# Mutating an antibody Fv against an SRPBCC family protein

The target is an SRPBCC family protein from Chloroflexota, possibly one domain of a longer chain. Its site lies mostly on β-strands and mixes acidic side chains with nonpolar patches. Every structure and outcome here is computed, and none rests on a binding measurement.

Target: MVEINREVIIDASLERIFVYLSKPGNLPDIWPSLILIKNERLLPNGGYSFQWEYKMFGMHFKGTGEYTHIVPNQWFTVTIKGNLESVITWTFRPNDGQTRVTFTIEYQTPLPILNRIGKMIIENMNEREADLILANLQAIFTGNQSKNR

Starting Fv: VH: EVQLQESGPSLVKPSQTLSLTCSVTGDVSNLLGWSWIRKFPGNKLEYMGYIRDPTFFSYHPSLKSRISITRDTSKNQHYLQLSSVTTEDTATYYCANRLLDYWGEGTLVTVSA VL: DIVLTQSPATLSVTPGDSVSLSCRASQSISSFLHWYQQKSHESPRLLIKYADELESGIPSRFSGSGSGTDFTLSINSVETEDFGMYFCQQSRKRPRTFGGGTKLEIK

This is the structural model for those sequences.
């Protein structure tokens, strides 16, 4: 089990960022290894279930996801099942007229036969991925820079 | 109001398995999982691990070979098992939620011959 | 493991004094640092989360600051109910770790 915690401050309203991330169809725009999201279905809790496809080390992974706990404009979780299993938590806090966004992902190493070095390489790649996700999210809300990614 | 309460034996012999229960009451719908923490003599705190569900859990690396954290959602309970205990496992054991904002009262467990 | 070093180990004060407790991380933990109080015969109580966010129900005389490796818990005008142990805890990286604690005691 691995856990990555990252945060970013974004100059935009908390509500705009929350709505953006609550729609799984937006995630491929910020998540470089996420190839696609499809078959989105609205759930009783106001979130979505969906299918995903992910690319890591040239390997394709796929499965389903579901927004499992939602507290409007505060935080929500996304549970990922399939070839990859994880729990993603997005937390939103006001910060002096801006928004602090915290991204937490908990996952099992997807290739249990990997040696210590291979596990370390995957972990480092996933930490870099988390940094890229938050940088891309921030760029979406600065307007003039998001179009050139 | 969320409340947590530890229960189990206060005295365990070396080489035995320490088993504790955490009972939870109140609205837990927004809690993200369940943790065990211990406080050694001398005020050192150790995060032992957590569980979200039977297939999704994490343990402190130093305890990985000896620890099991499980749950029964129908009873609102979760459990700690620590095998092959020594006197160095003497501590006050706390249950908490994963984010450590709700804690049980703690239970002292002494490991002694 | 990320080591959290708390100083001083013991701080003796008179009620009404203002104090600062230090927590230093062995590597950057951004703002993923939380403060707990533990009074005699009680369980730990969350005071401050994410370095500077006061937990609901905690008196405003408590405040937190810092980012990266150096963090401070401040108590403005210590009250008699504030004596006890104070721990910092990081959630940036597994395993989650606690500091060794600072004992706040009456002078």
């Amino acid at each position: 089990m691995v856990e990555i915690n990252r945060e970013v401050i974004i100059d935009a309203s908390l509500e705009r960022i929350f709505v953006y991330l609550s729609k799984p169809g937006n995630l491929p725009d910020i998540w470089p290894s996420l190839i696609l999201i499809k078959n989105e279905r609205l759930l009783p809790n106001g979130g979505y279930s969906f299918q995903w496809e992910y690319k890591m080390f040239g390997m394709h992974f796929k499965g389903t996801g579901e927004y499992t706990h939602i507290v409007p404009n505060q935080w929500f979780t996304v549970t990922i099942k399939g070839n990859l299993e994880s729990v993603i938590t997005w937390t939103f806090r006001p910060n002096d007229g801006q928004t602090r966004v915290t991204f937490t992902i908990e996952y099992q190493t997807p290739l249990p036969i990997l040696n210590r070095i291979g596990k370390m390489i995957i972990e480092n790649m996933n930490e870099r991925e988390a940094d890229l996700i938050l940088a891309n999210l921030q760029a979406i809300f600065t307007g003039n820079q998001s179009k050139n990614r | 109001e969320v409340q947590l309460q530890e229960s189990g034996p206060s005295l365990v012999k070396p080489s035995q398995t320490l088993s504790l229960t955490c009972s939870v009451t109140g609205d837990v719908s927004n809690l993200l999982g369940w943790s065990w923490i211990r406080k050694f003599p001398g005020n050192k705190l150790e995060y032992m691990g957590y569980i979200r569900d039977p297939t999704f859990f994490s343990y402190h690396p130093s305890l990985k070979s000896r620890i099991s954290i499980t749950r029964d959602t129908s009873k609102n309970q979760h459990y700690l098992q620590l095998s092959s205990v020594t006197t160095e496992d003497t501590a006050t054991y706390y249950c908490a939620n994963r984010l450590l904002d709700y804690w049980g009262e703690g239970t002292l467990v002494t490991v002694s011959a | 493991d990320i080591v959290l070093t708390q100083s001083p180990a013991t701080l003796s004060v008179t009620p009404g004094d203002s104090v600062s407790l230090s927590c230093r991380a062995s590597q950057s933990i951004s703002s993923f640092l939380h403060w707990y109080q533990q009074k005699s015969h009680e369980s730990p109580r969350l005071l401050i989360k994410y370095a500077d966010e006061l937990e609901s129900g905690i008196p405003s005389r408590f405040s937190g600051s810092g980012s990266g490796t150096d963090f401070t818990l401040s108590i403005n005008s210590v009250e008699t109910e504030d004596f006890g142990m104070y721990f910092c805890q990081q959630s940036r990286k597994r395993p989650r770790t606690f500091g060794g604690g600072t004992k706040l005691e009456i002078k």

Numbering is sequential along each chain rather than by an antibody scheme. Binder residues carry VH or VL, and all others belong to the target. Each mutant is compared with the parent sequence, meaning the best design so far.

## Loops of both chains

In the starting Fv, VL Tyr50 lies against Arg93, and VL Arg92 hydrogen-bonds to Asn5 through its backbone while sitting near the like-charged Arg6. VL Arg94 contacts Glu3 and the Met1 backbone, and VL Arg96 forms a salt bridge with Glu3. True or false: combining VL Y50L, R92G, R94N and R96H changes binding very little.

Prediction: False; binding deteriorates sharply, and no reliable pose emerges. Stripping several contacts at once is a plausible cause, but no single mutation can be blamed.

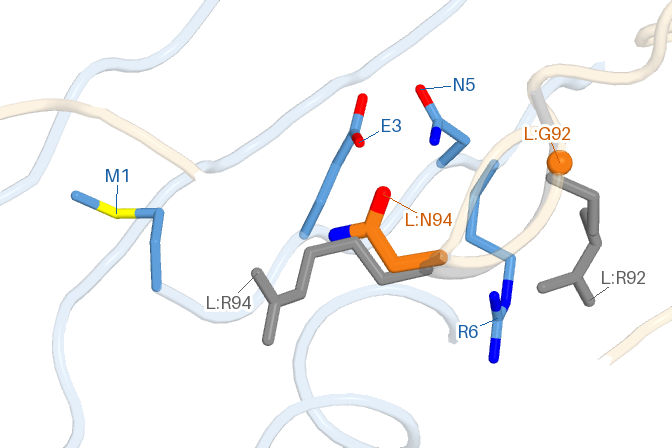
VL R94N and R92G near Met1, Glu3, Asn5 and Arg6, with old side chains gray, new ones orange and target residues blue. Throughout, dashed lines are the polar contacts of just the one model drawn; the text goes by what most predictions agree on, which may be fewer bonds.

VH Phe56 rests on Met1, Ser86, Val87 and Glu106, and VL Tyr50 on Arg93. VH Ser29 only grazes His69, as VL Ser30 does Glu7. Do VH S29F and F56Y with VL S30I and Y50W leave binding better or worse?

Prediction: Much worse, with no dependable placement of the Fv. All four side chains grow, so crowding is possible, though their effects cannot be separated.

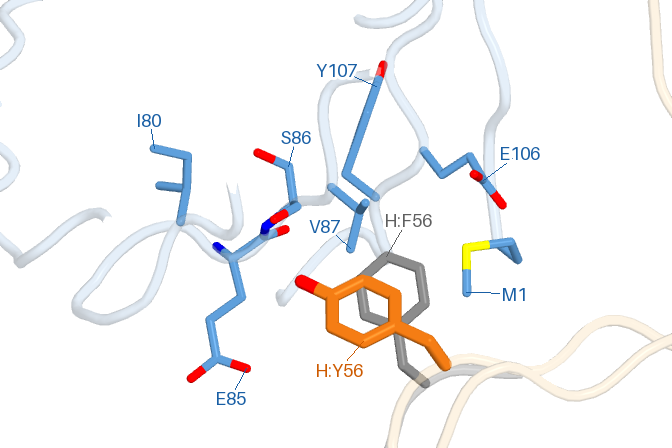
VH F56Y among Met1, Glu85, Ser86, Val87 and Glu106.

VH Ser58 sits against Met1. Might the VH S58T mutant be expected to bind more poorly?

Prediction: Yes, far more poorly. Threonine still touches Met1, so the contacts do not explain the loss.

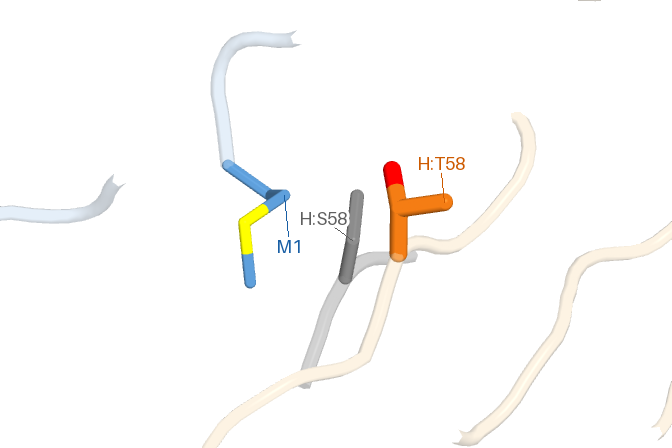
VH S58T beside Met1.

VH Tyr50 hydrogen-bonds to Glu106, while VH Arg52 pairs with that acid and leans on Val87. VL Phe32 covers Asn5, Arg6, Glu7 and Thr102, and VL Arg92 meets Asn5 and Arg6. Do VH Y50K and R52D with VL F32P and R92Y make a better or a worse binder?

Prediction: A much worse binder, lacking a credible pose. Aspartate could repel Glu106, and proline cannot replace a broad aromatic face, but either explanation is tentative with four mutations together.

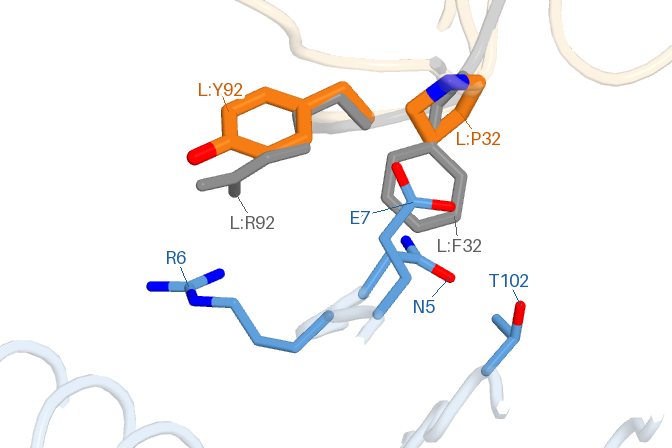
VL F32P and R92Y, overlaid on the parent's pose, with Asn5, Arg6, Glu7 and Thr102.

VH Leu32 lies on Trp75, and VL Ser30 brushes Glu7. Is the effect of VH L32Q plus VL S30H on affinity positive, negative or null?

Prediction: Strongly negative, and the docking becomes uncertain. A polar amide may suit the tryptophan ring less well than leucine, although the histidine could also be responsible.

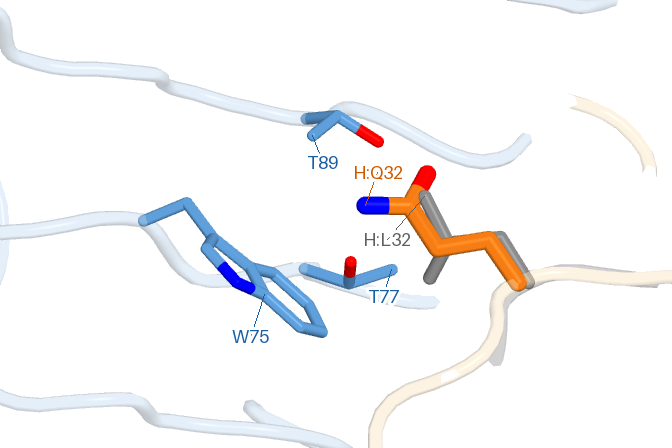
VH L32Q near Trp75, Thr77 and Thr89.

## CDR-H1 and CDR-H2

VH Thr55 makes a backbone hydrogen bond to Gln108. Is the VH T55K mutant a poorer binder than the parent sequence?

Prediction: No, it is a better binder and becomes the parent sequence. The backbone bond survives, VH Phe56 gains contact with Glu85, and VH Arg52 settles against Glu106, while VH Ser58 leaves Met1. A positive charge probably suits this acidic neighborhood.

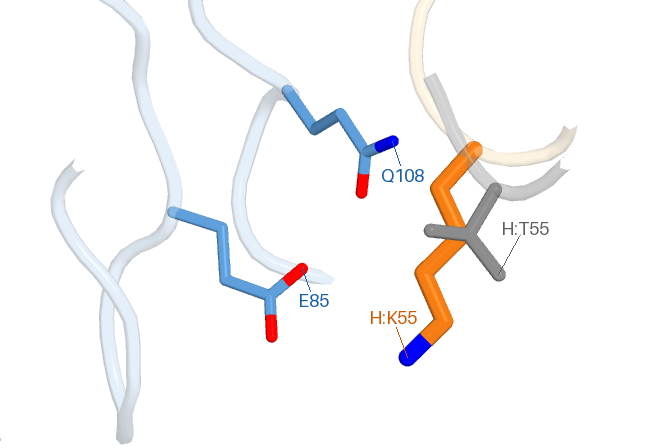
VH T55K with Glu85 and Gln108.

VH Asn30 rests against Trp75. True or false: VH N30L changes binding very little.

Prediction: True, so the parent sequence stays. Leucine reaches Val71 as well as Trp75, but the extra nonpolar contact apparently adds little.

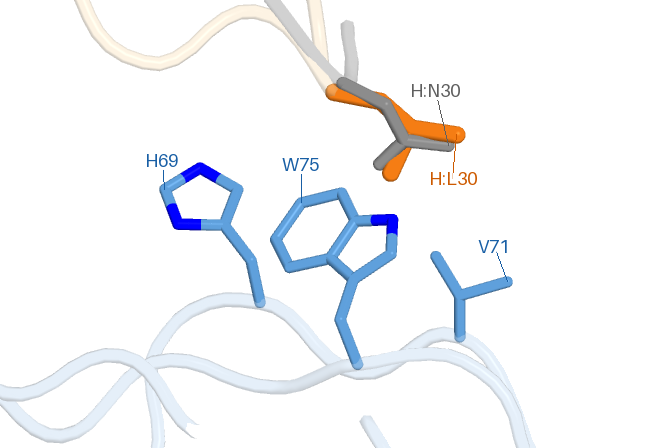
VH N30L near His69, Val71 and Trp75.

VH Arg52 lies along Val87 and Glu106, forming a salt bridge with the latter. Does VH R52W leave binding better or worse?

Prediction: Far worse, with no convincing pose. Tryptophan offers surface but no charge, so the lost salt bridge and the rigid bulk are both likely causes.

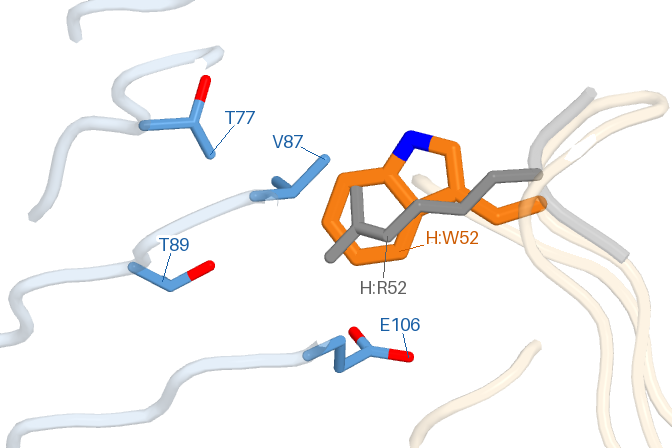
VH R52W among Thr77, Val87, Thr89 and Glu106.

VH Phe57 makes only glancing contact with Met1. Might the VH F57Y mutant be expected to bind more poorly?

Prediction: No; binding should be similar, and the mutation is not kept. Tyrosine is equally peripheral, which probably leaves its hydroxyl little to do. Elsewhere, VL Glu53 loses its packing against Arg93.

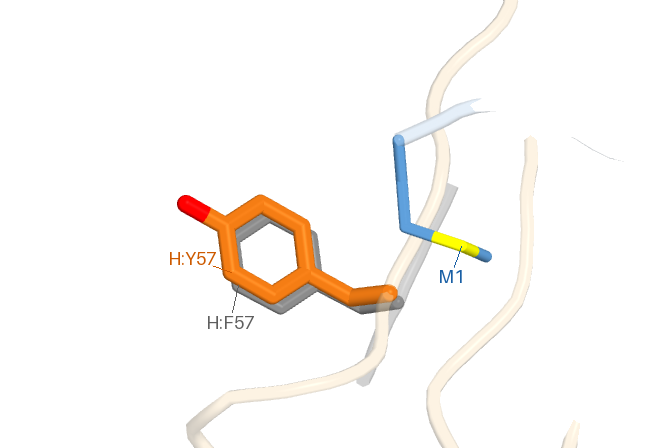
VH F57Y beside Met1.

VH Arg52 still spans Val87 and its charged partner, Glu106. Does VH R52H make a better or a worse binder?

Prediction: A much worse binder, again without a trustworthy pose. Histidine is shorter than arginine and mostly neutral. Since both a large and a small ring fare badly, this position seems to need reach and positive charge.

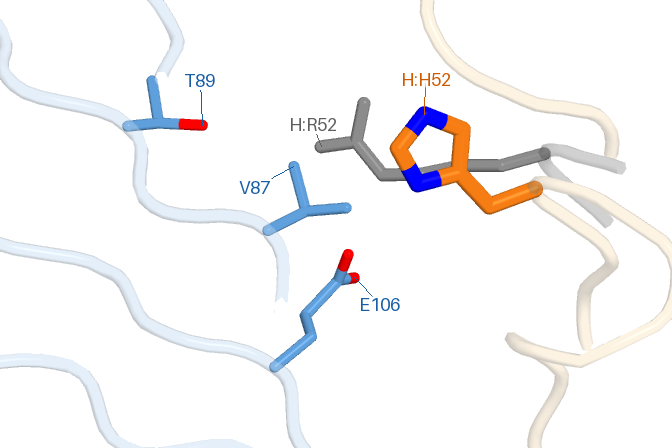
VH R52H near Val87, Thr89 and Glu106.

## VL and the target's first strand

The ring of VL Phe32 spreads over Asn5, Arg6, Glu7 and Thr102. Is the effect of VL F32L on affinity positive, negative or null?

Prediction: Strongly negative. Leucine retains only Asn5. VL Arg92 also loses its backbone bond to Asn5, and packing lapses between VL Arg94 and Glu3 and between VH Arg52 and Glu106. The flat ring appears to brace the wider interface in a way that hydrophobicity alone cannot.

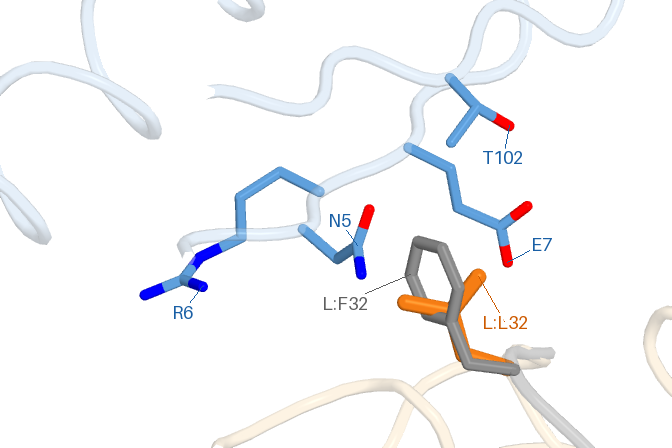
VL F32L with Asn5, Arg6, Glu7 and Thr102.

VL Arg94 hydrogen-bonds to the Met1 backbone and lies against Glu3, which forms a salt bridge with VL Arg96. Is the VL R94L and R96Y double mutant a poorer binder than the parent sequence?

Prediction: No, it is a better binder, and both mutations carry forward. Leucine and tyrosine both press against Glu3, and tyrosine hydrogen-bonds to it. Lost are the arginines' polar bonds and packing by VH Arg52 on Glu106 and VH Phe56 on Met1. With VH Arg98 already pairing with Glu3, a snug fit may be worth more than additional charge, though neither mutation is tested alone.

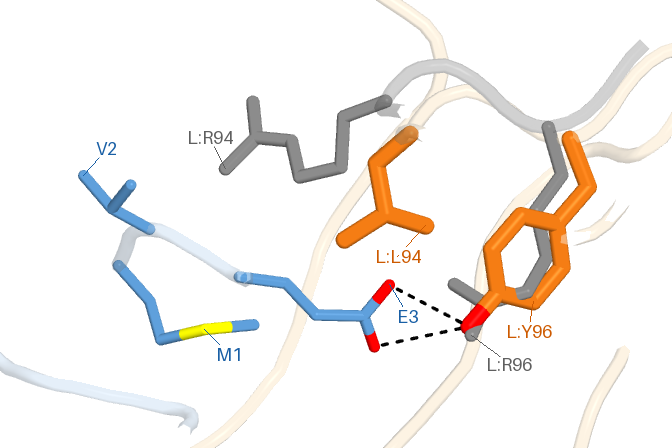
VL R94L and R96Y beside Met1, Val2 and Glu3.

## VH around Glu106 and Trp75

VH Tyr50 now touches Met1 as well as hydrogen-bonding to Glu106. True or false: VH Y50E changes binding very little.

Prediction: False; binding deteriorates severely, and no pose is well supported. The mutation removes a ring and brings a negative charge toward Glu106, which probably repels it.

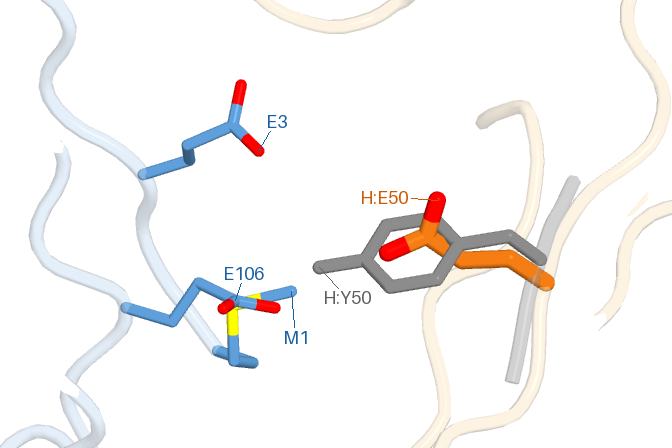
VH Y50E, overlaid on the parent's pose, with Met1, Glu3 and Glu106.

VH Asn30 still contacts Trp75. In the current parent sequence, does VH N30L leave binding better or worse?

Prediction: Neither; binding looks about equal, and the parent sequence stands. Leucine again adds Val71, and again that contact seems insufficient by itself.

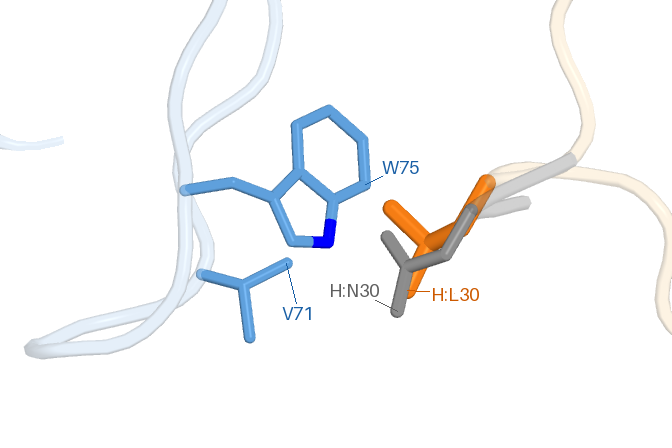
VH N30L against Val71 and Trp75.

VH Ser29 scarcely reaches His69. Might the VH S29R mutant be expected to bind more poorly?

Prediction: No; binding should be similar, so the parent sequence is unchanged. Arginine also only skims His69, suggesting an exposed position with room to spare.

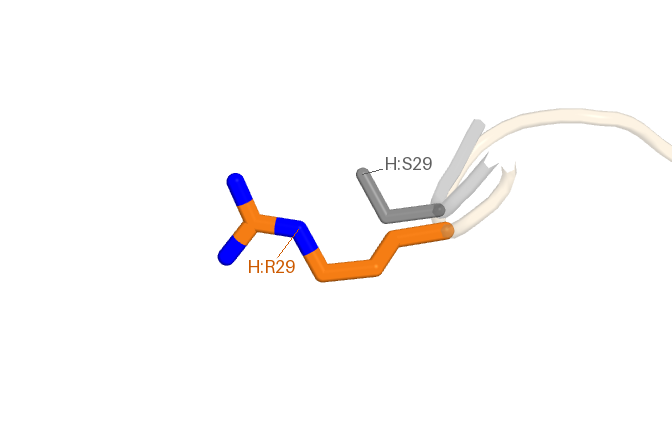
VH S29R, with no target residue close enough to draw.

VH Ser29 grazes His69, VH Asn30 touches Trp75, VH Leu31 has no lasting target contact, and VH Arg98 forms salt bridges with Glu3 and Glu106. Do VH S29R, N30L, L31V and R98K together make a better or a worse binder?

Prediction: A better binder, which becomes the parent sequence. VH Lys98 keeps both salt bridges and VH Leu30 adds Val71, while VH Arg29 stays marginal and VH Val31 makes no steady contact. The first two mutations are each neutral alone, so the gain may come from the other two or from the combination. The contacts do not settle which.

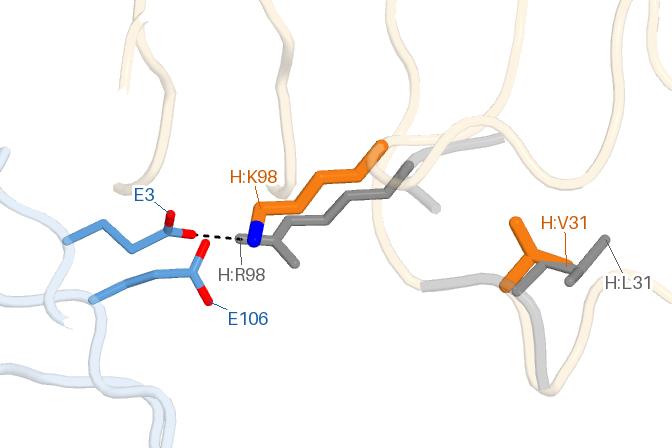
VH R98K and L31V, shown with Glu3 and Glu106.

VH Tyr50 continues to touch Met1 and hydrogen-bond to Glu106. Is the effect of VH Y50F on affinity positive, negative or null?

Prediction: Essentially null, and tyrosine stays. Phenylalanine gives up the hydrogen bond but keeps Met1, which VH Phe56 also regains. Set beside the glutamate mutant, this suggests that an uncharged ring matters more than the hydroxyl.

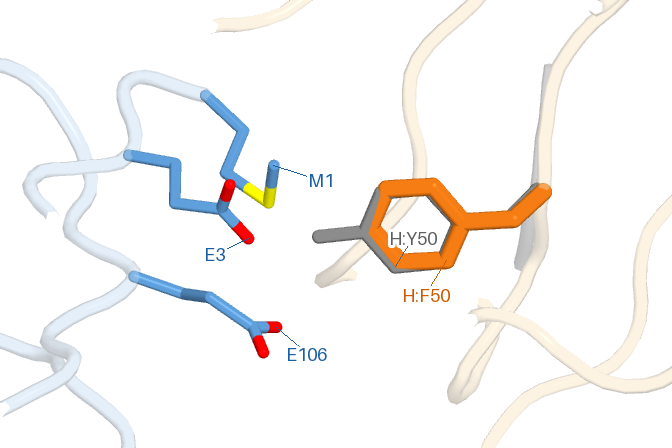
VH Y50F with Met1, Glu3 and Glu106.

## What the target wants

The best design carries VH S29R, N30L, L31V, T55K and R98K with VL R94L and R96Y. It is predicted to bind far better than the starting Fv, and its confidently modelled interface includes a salt bridge from VH Lys55 to Glu85.

Final Fv: VH: EVQLQESGPSLVKPSQTLSLTCSVTGDVRLVLGWSWIRKFPGNKLEYMGYIRDPKFFSYHPSLKSRISITRDTSKNQHYLQLSSVTTEDTATYYCANKLLDYWGEGTLVTVSA VL: DIVLTQSPATLSVTPGDSVSLSCRASQSISSFLHWYQQKSHESPRLLIKYADELESGIPSRFSGSGSGTDFTLSINSVETEDFGMYFCQQSRKLPYTFGGGTKLEIK

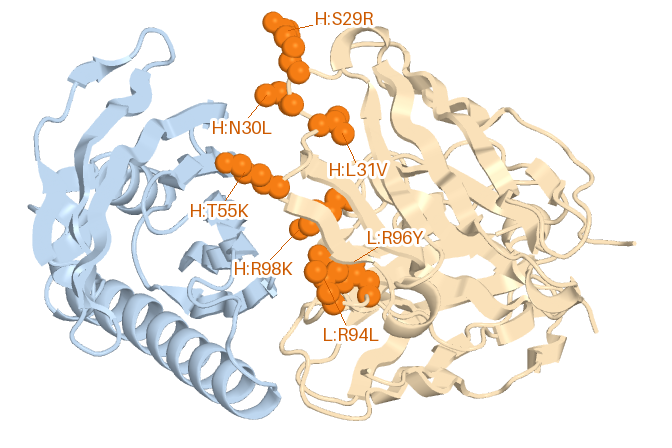
The whole final complex, with the target pale blue, the binder pale orange and side chains that differ from the start as orange spheres.

The predictions favor positive charge facing the target's acids: arginine at VH 52 for Glu106, lysine at VH 55 near Glu85, and a basic residue at VH 98 between Glu3 and Glu106. Around Glu3, they prefer leucine and tyrosine together at VL 94 and 96 to two further arginines.

They also favor phenylalanine at VL 32 across the first strand, and tyrosine or phenylalanine at VH 50. VH Phe56 by Val87 and VH Leu32 on Trp75 supply further modelled packing, although neither is mutated alone. VH 29, 30 and 57 tolerate the substitutions tried singly.

The mutations to avoid, on these predictions, are tryptophan or histidine at VH 52, an acid at VH 50, leucine at VL 32, and even the small step from serine to threonine at VH 58.